# Substitutions in a minibinder against an Actinomycetes HIT family protein

The starting design is a 72-residue minibinder that sits against a HIT family protein from Actinomycetes through two helices and its C-terminal tail. Every structure and outcome here is computed, not measured.

Target: MTNIDVPVWDPCPFCQYLSGEREYSILWRDERVAILVTREQRGKSHVLVIPTAHKETVLALTDEESARLMVAVRQVAKAIVESSNSTAISIWQNNGLLADQKVPHVHFHVAGALDGGGTRRGEVRELSVADTEKIKEVLLDFFSID

Starting binder: NNDDVPDEELTVEPRLRKQMRDYLRRAIAAKKQYLADNPGSFDEAETIEDIKEMEKELAKQLAGKVPLVPPT

Predicted structure:
Amino acid sequence: MTNIDVPVWDPCPFCQYLSGEREYSILWRDERVAILVTREQRGKSHVLVIPTAHKETVLALTDEESARLMVAVRQVAKAIVESSNSTAISIWQNNGLLADQKVPHVHFHVAGALDGGGTRRGEVRELSVADTEKIKEVLLDFFSID
Amino acid sequence: NNDDVPDEELTVEPRLRKQMRDYLRRAIAAKKQYLADNPGSFDEAETIEDIKEMEKELAKQLAGKVPLVPPT
């Protein structure tokens, strides 16, 4: 249970985005959750929903963190559907190297499906922060947090 | 490259590039070990393709031909 093998990233890139040490598009942030617009878009309006506390895998989350994260996932998924007229949403989260976890900070991917199924495979072009800011601005018109 | 330099001796950007190479090496090794431990698994072909894509990316990183890719 506690032996999930995670990659090493020091400093943690997500913690750097949250502190402002590294620029990133942040759609939402509070004491428990943040929503980032990823520069590696694998689906329509692809975002990352993360705990603001540094937790390496879902096994480290409290029940309260788990509930808050899932609510945020639902809320941004609704915004993606409404803003892009998507008919399908993919949600995924990986724990451990074998599951393709790249960064040891819990992050839920939420994306509208593409023609190829919005998959995690294949080459993806990295967008600029200016481009992800445009995606954020579109989502903000549809996003609401309870 | 700076694979032999301890992380704490590197500034942020070279450290992130080294950590990307380390991630790829560790992930490739884990998938290869999985294949060795699970011959004929239903996901064998998919895992082989994953390894090939990761090896290609590692080669690009070692050649210095890609910008720093922020982790997802």

On helix 1, binder L16, Q19 and M20 lie against target W9, while Y23, R26, K31 and Y34 run along target D5–P7 and L97–K102. Helix 2 forms salt bridges with target R121, and the tail's P70 rests on target E126. All substitutions are in the binder, and each mutant is made from and compared with the best design so far, the current lead.

## Y23→A, E46→Y, T72→Y

The modelled interface deteriorates sharply, and no reliable pose emerges. Alanine removes the ring that lay against target P7, L97 and K102, while Y46 gives up the charge that paired with target R121. T72 only grazed the target. Any of these substitutions could be responsible.

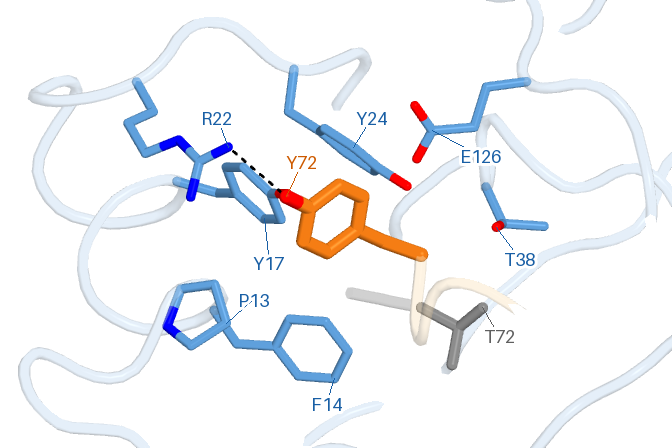
T72→Y near target F14, Y24 and T38, with the old side chain gray, the new one orange and target residues blue. Only one of the repeated predictions is pictured each time, with dashes for its possible hydrogen bonds; the description keeps to bonds found in a majority of the models.

## E13→K, L16→Q, E46→N

This mutant brings a large predicted loss and cannot be placed with confidence. K13 reverses the charge that paired with target R22, glutamine puts a polar group where leucine met target W9, and N46 cannot form a salt bridge with target R121.

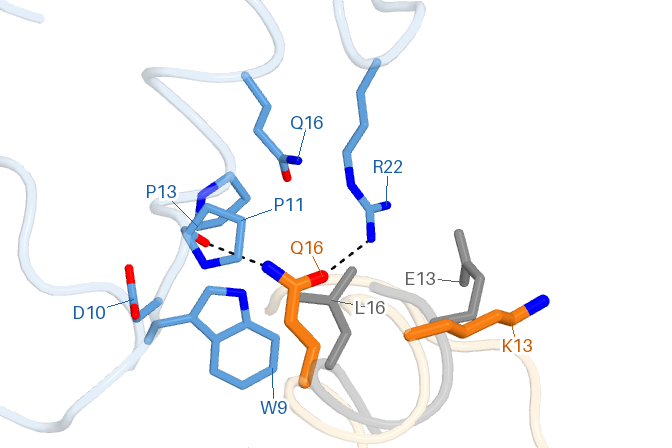
L16→Q and E13→K beside target W9, P11 and R22.

## L16→V, M20→F, R26→K, E46→K

The predicted loss is large, and the pose is uncertain. Binder L16 and M20 both touched target W9, and E46 paired with target R121. R26 engaged target D5, the V6 backbone and L97; lysine keeps its charge but may not reproduce arginine's spread of hydrogen bonds.

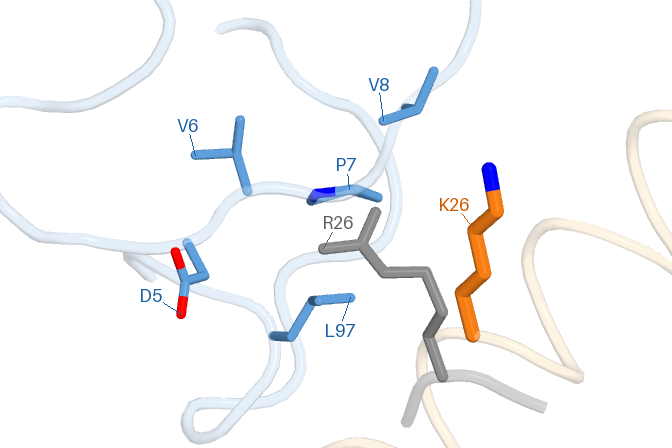
R26→K beside target D5, V6 and L97.

## P70→I

The modelled interface improves greatly, and this mutant becomes the current lead. Proline rested on target E126, whereas isoleucine packs against target W9 and P13, a better match for a nonpolar side chain. Binder V69 takes over at E126, and T72 now contacts target F14 and hydrogen-bonds to T38. Replacing the rigid proline probably lets the tail settle differently.

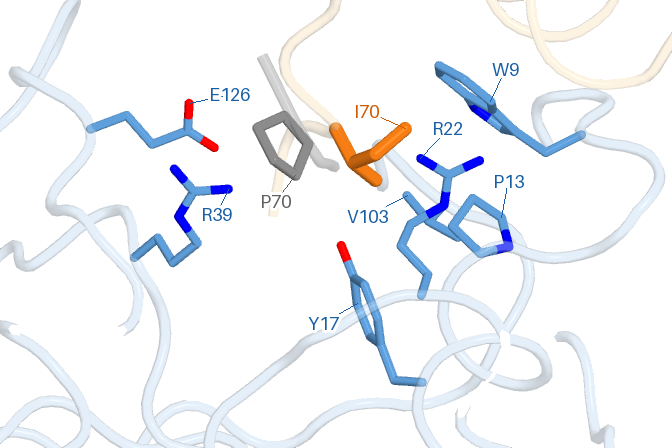
P70→I among target W9, P13 and E126.

## Q19→N

The modelled interface is essentially unchanged, so the current lead stays. The shorter amide preserves both the packing on target W9 and the hydrogen bond to the D10 backbone. Binder L16 also reaches target P11, with no evident benefit.

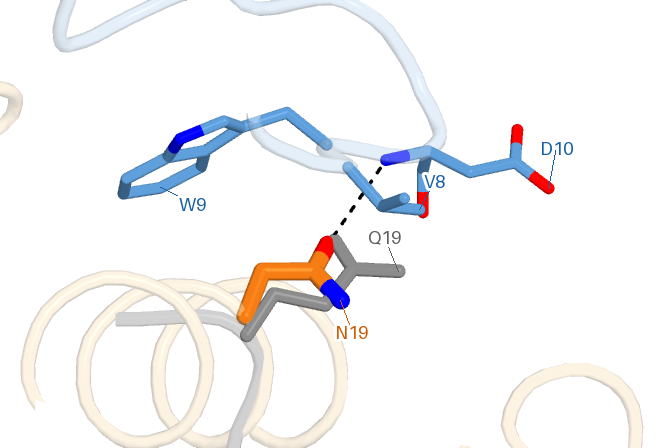
Q19→N beside target W9 and D10.

## R15→G, Y23→E, D50→V

A large predicted loss leaves this mutant without a dependable pose. Glycine drops the side chain that bonded to the target's D10 backbone and may loosen helix 1. E23 puts a charge where a ring met target P7 and L97. Valine removes an acid near target D100, but any relief is not apparent.

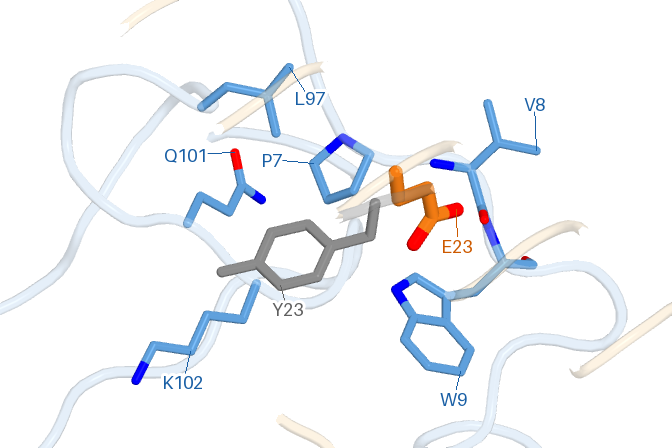
Y23→E, laid onto the earlier design's pose, near target P7, L97 and K102.

## R15→G, M20→R, Y23→F, E46→D

The modelled interface deteriorates severely, with no convincing placement. F23 keeps the ring and E46 was hardly touching target R121, so those substitutions look mild. Glycine in the helix and a new charge beside target W9 are plausible causes, though neither is isolated.

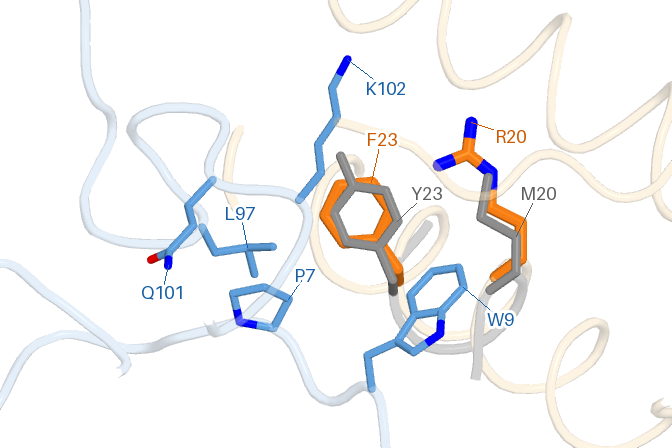
Y23→F and M20→R near target P7, W9 and K102.

## R15→L, R26→N, A30→V

The result is a large predicted loss. L15 cannot hydrogen-bond to the target's D10 backbone. N26 loses arginine's bonds to target D5 and V6 and only brushes L97. V30 extends alanine's contact with target L98 to L97, but this apparently cannot compensate. Binder V12 and E13 also let go of target P11 and R22.

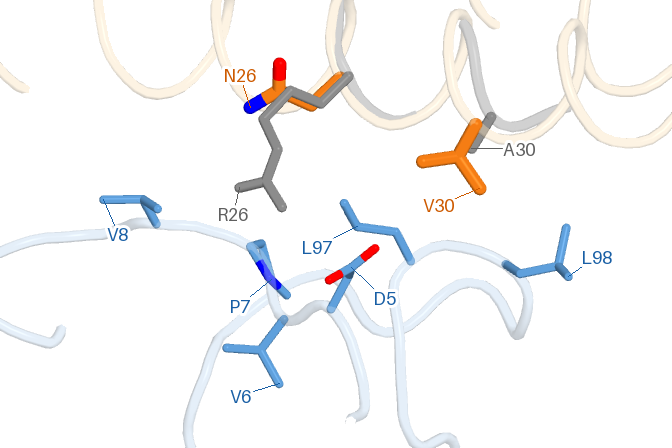
R26→N and A30→V along target D5, V6, L97 and L98.

## Y23→I, K31→E, K60→L

Here the modelled interface deteriorates badly, and the pose is unresolved. Isoleucine lacks tyrosine's reach across target P7, L97 and K102. Both lysines formed salt bridges, K31 with target D100 and K60 with target E123, and E31 would set acid against acid.

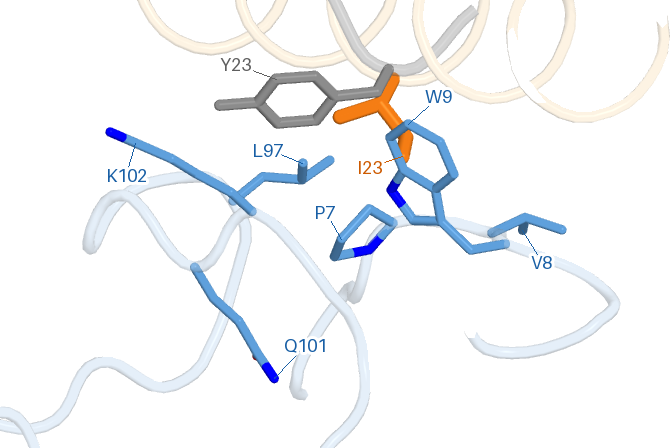
Y23→I, laid onto the earlier design's pose, near target P7, L97 and K102.

## E13→R, R26→W, D50→E, E53→M

These substitutions give a large predicted loss and no trustworthy pose. R13 would face target R22 with a like charge, and tryptophan cannot replace R26's salt bridge to target D5. E50 keeps an acid near target D100, while E53 only skimmed target G122 and E123.

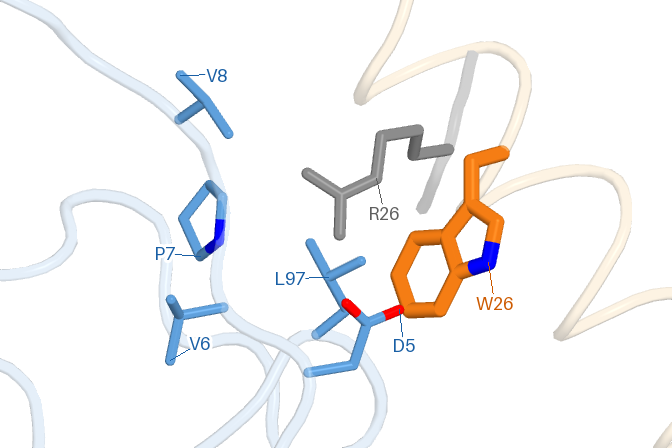
R26→W, laid onto the earlier design's pose, beside target D5, V6 and L97.

## R26→M, K31→N, V69→K, P71→W

The modelled interface deteriorates heavily, leaving the binder's position unclear. Helix 1 gives up the charges that paired with target D5 and D100. K69 might suit target E126, where valine rested, but tryptophan may be too bulky for proline's place against target W9 and K102.

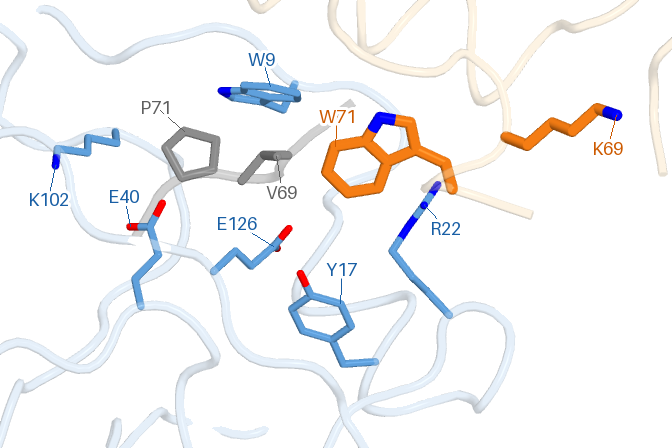
P71→W and V69→K, laid onto the earlier design's pose, near target W9, K102 and E126.

## M20→L, Y23→Q, K56→R

The predicted loss is substantial. L20 still packs on target W9. Q23 retains target P7 and K102 and adds hydrogen bonds to W9 and the K102 backbone, but leaves L97. R56 fails to hold lysine's salt bridge with target E123. The new polar contacts seem not to repay these losses.

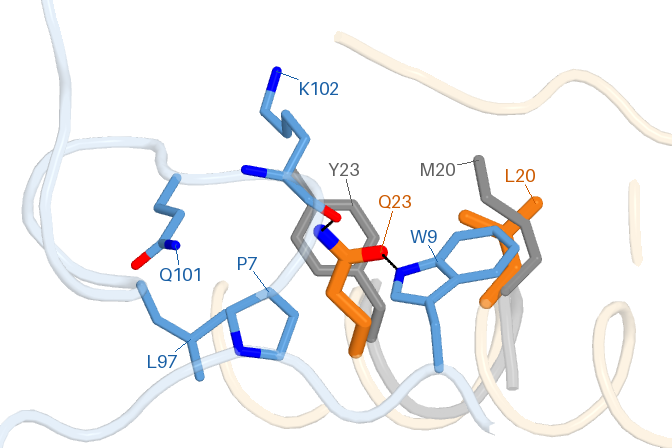
Y23→Q and M20→L near target P7, W9, L97 and K102.

## E46→R

There is no appreciable predicted change, and the substitution is not kept. Glutamate scarcely reached target R121 in the current lead; arginine packs against it despite their like charges. Added contact and repulsion may cancel.

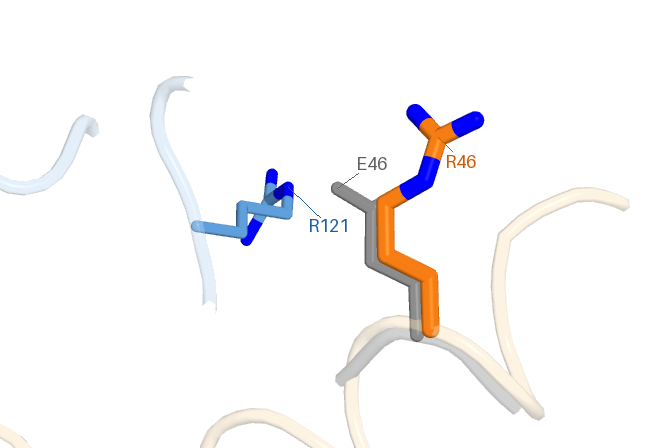
E46→R beside target R121.

## L16→W, Q19→F, D50→Y, E53→S

The modelled interface deteriorates markedly. Binder W16 spreads from target W9 to P11, P13, Q16 and R22. F19 packs along target V8–D10 but cannot make glutamine's backbone hydrogen bond. Y50 and S53 contribute little, and binder V12 and E13 lose target P11 and R22. The bulky rings may displace this end of helix 1.

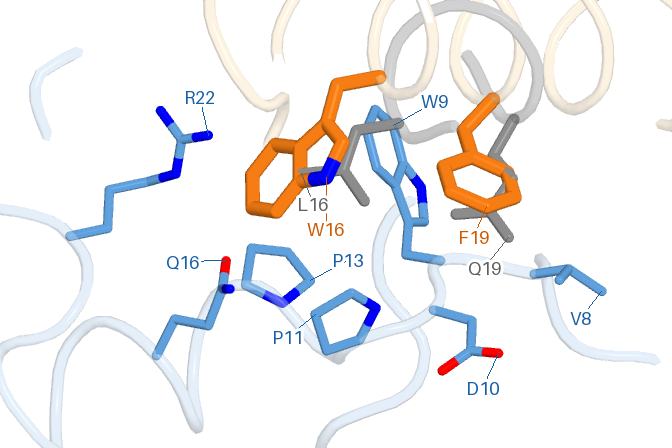
L16→W and Q19→F against target V8–P11, P13 and R22.

## Q19→N, M20→F, E57→R

A clear predicted gain makes this mutant the current lead. R57 turns a like-charge encounter with target E123 into a salt bridge, and binder E53 bonds to that residue's backbone. N19 keeps glutamine's contacts, and F20 replaces methionine against target W9. Binder I70 shifts from W9 toward target R22, which binder E13 releases. Since Q19→N alone was neutral, the charge reversal or the new ring probably matters, but they cannot be separated.

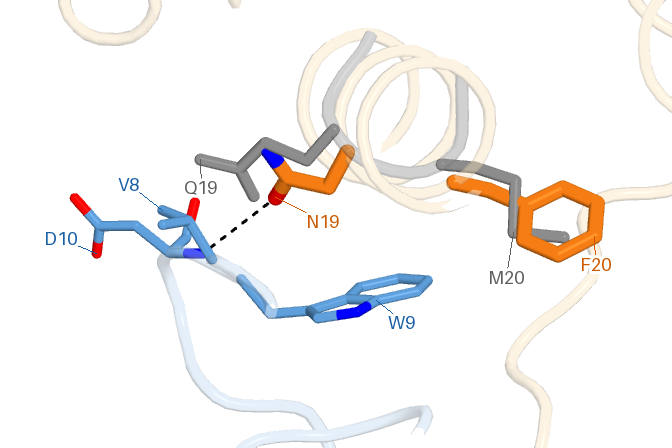
Q19→N and M20→F beside target W9 and D10.

## R17→K, D22→N, E46→R, Q61→R

The modelled interface improves, and all four substitutions pass into the current lead. Binder positions 17, 22 and 61 have no stable target contact before or after. R46 still packs on target R121 but forfeits a salt bridge, while binder V69 regains target E126. The contacts do not readily explain the gain.

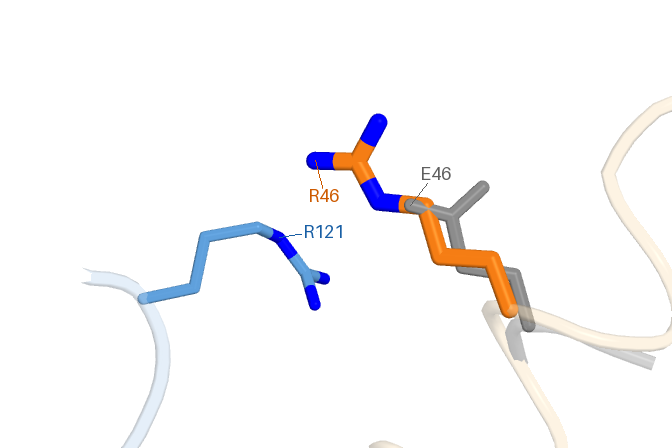
E46→R next to target R121.

## R15→N, K31→H, E53→G, P71→W

This combination produces a large predicted loss and no settled pose. R15 was by now peripheral, but histidine is a poor replacement for K31's charge at target D100. Glycine removes E53's side-chain contact with target G122 and E123, and tryptophan may again crowd the tail near target W9.

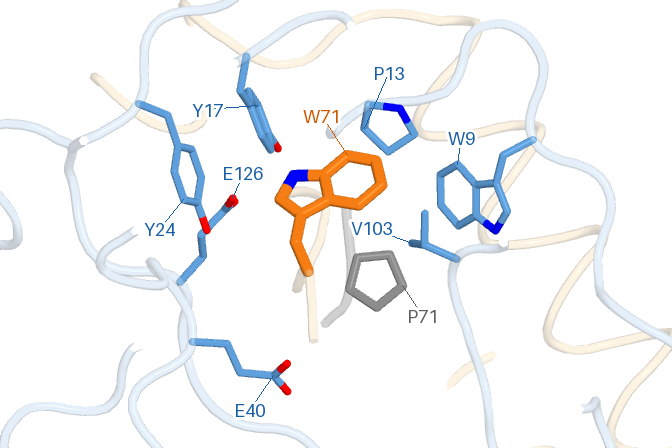
P71→W among target W9, Y17, Y24 and E40.

## N19→K

With this substitution alone, the modelled interface deteriorates steeply. Lysine retains the contact with target W9 and the D10 backbone bond, so local contacts do not explain it. Binder V12 and L16 both leave target P11, hinting that helix 1 shifts. R46 also loses target R121, and new bonds to target E123 and E40 do not rescue the mutant.

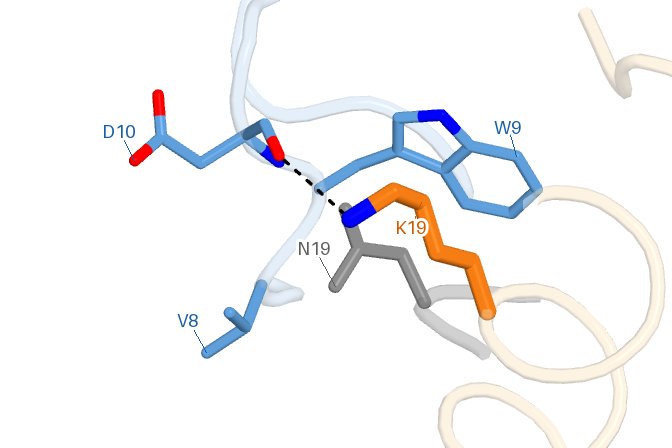
N19→K beside target W9 and D10.

## E53→H, P71→N, T72→Q

The outcome is a large predicted loss. H53 still touches target E123 but loses the backbone bond. N71 trades packing on target W9 and K102 for hydrogen bonds to Y17 and Y24. Q72 moves to target K102, abandoning threonine's packing on F14 and L48 and its bonds with T38, E40, H107 and H109. The tail appears to have left its pocket.

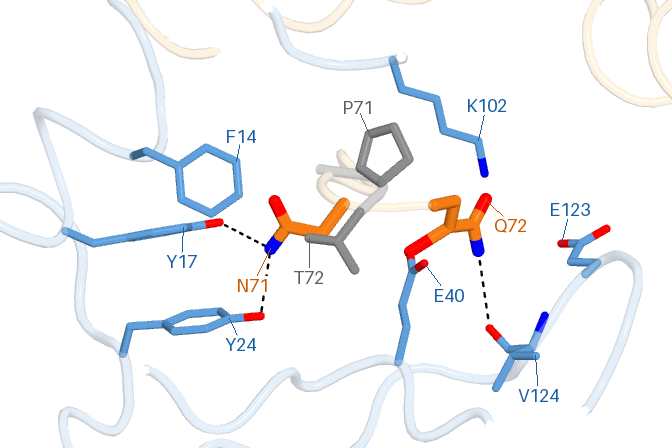
T72→Q and P71→N near target F14, Y17, Y24 and K102.

## The resulting design

The best design carries R17→K, Q19→N, M20→F, D22→N, E46→R, E57→R, Q61→R and P70→I. Its modelled interface is confident and much improved over the start.

Final binder: NNDDVPDEELTVEPRLKKNFRNYLRRAIAAKKQYLADNPGSFDEARTIEDIKEMEKRLAKRLAGKVPLVIPT

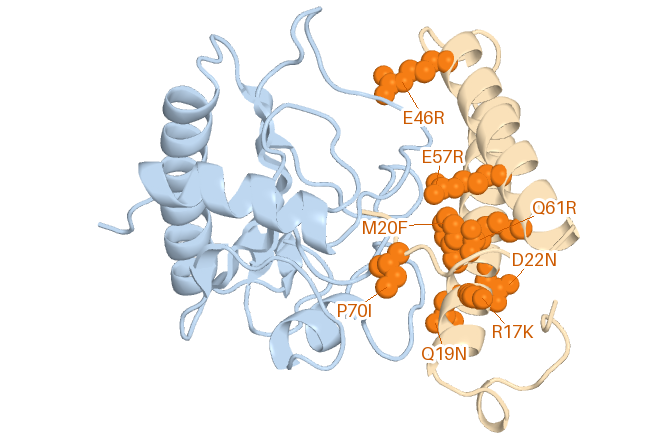
The whole final complex, with the target pale blue, the binder pale orange and side chains that differ from the start as orange spheres.

## What this target wants from a binder

The predictions favor a tail with nonpolar I70 against target P13 and R22, compact P71 against target W9 and K102, and small, polar T72 in the pocket by target F14, T38, H107 and H109. Of these, only isoleucine has an isolated predicted gain.

On helix 1, they favor nonpolar L16 and F20 around target W9, with a neutral amide at 19 bonding to the D10 backbone. Binder Y23 and Y34 cover target L97 and L98, while R26 and K31 supply positive charges for target D5 and D100. On helix 2, they favor R57 facing target E123, with E53 bonding to its backbone. Position 46 accepts either charge.

The predictions argue against lysine at 19. Every mutant altering binder Y23, R26, K31, P71 or T72 also shows a large predicted loss, although always alongside other substitutions. Bulky rings at 16 and 19, and polar contacts gained at the cost of established packing, look similarly unpromising.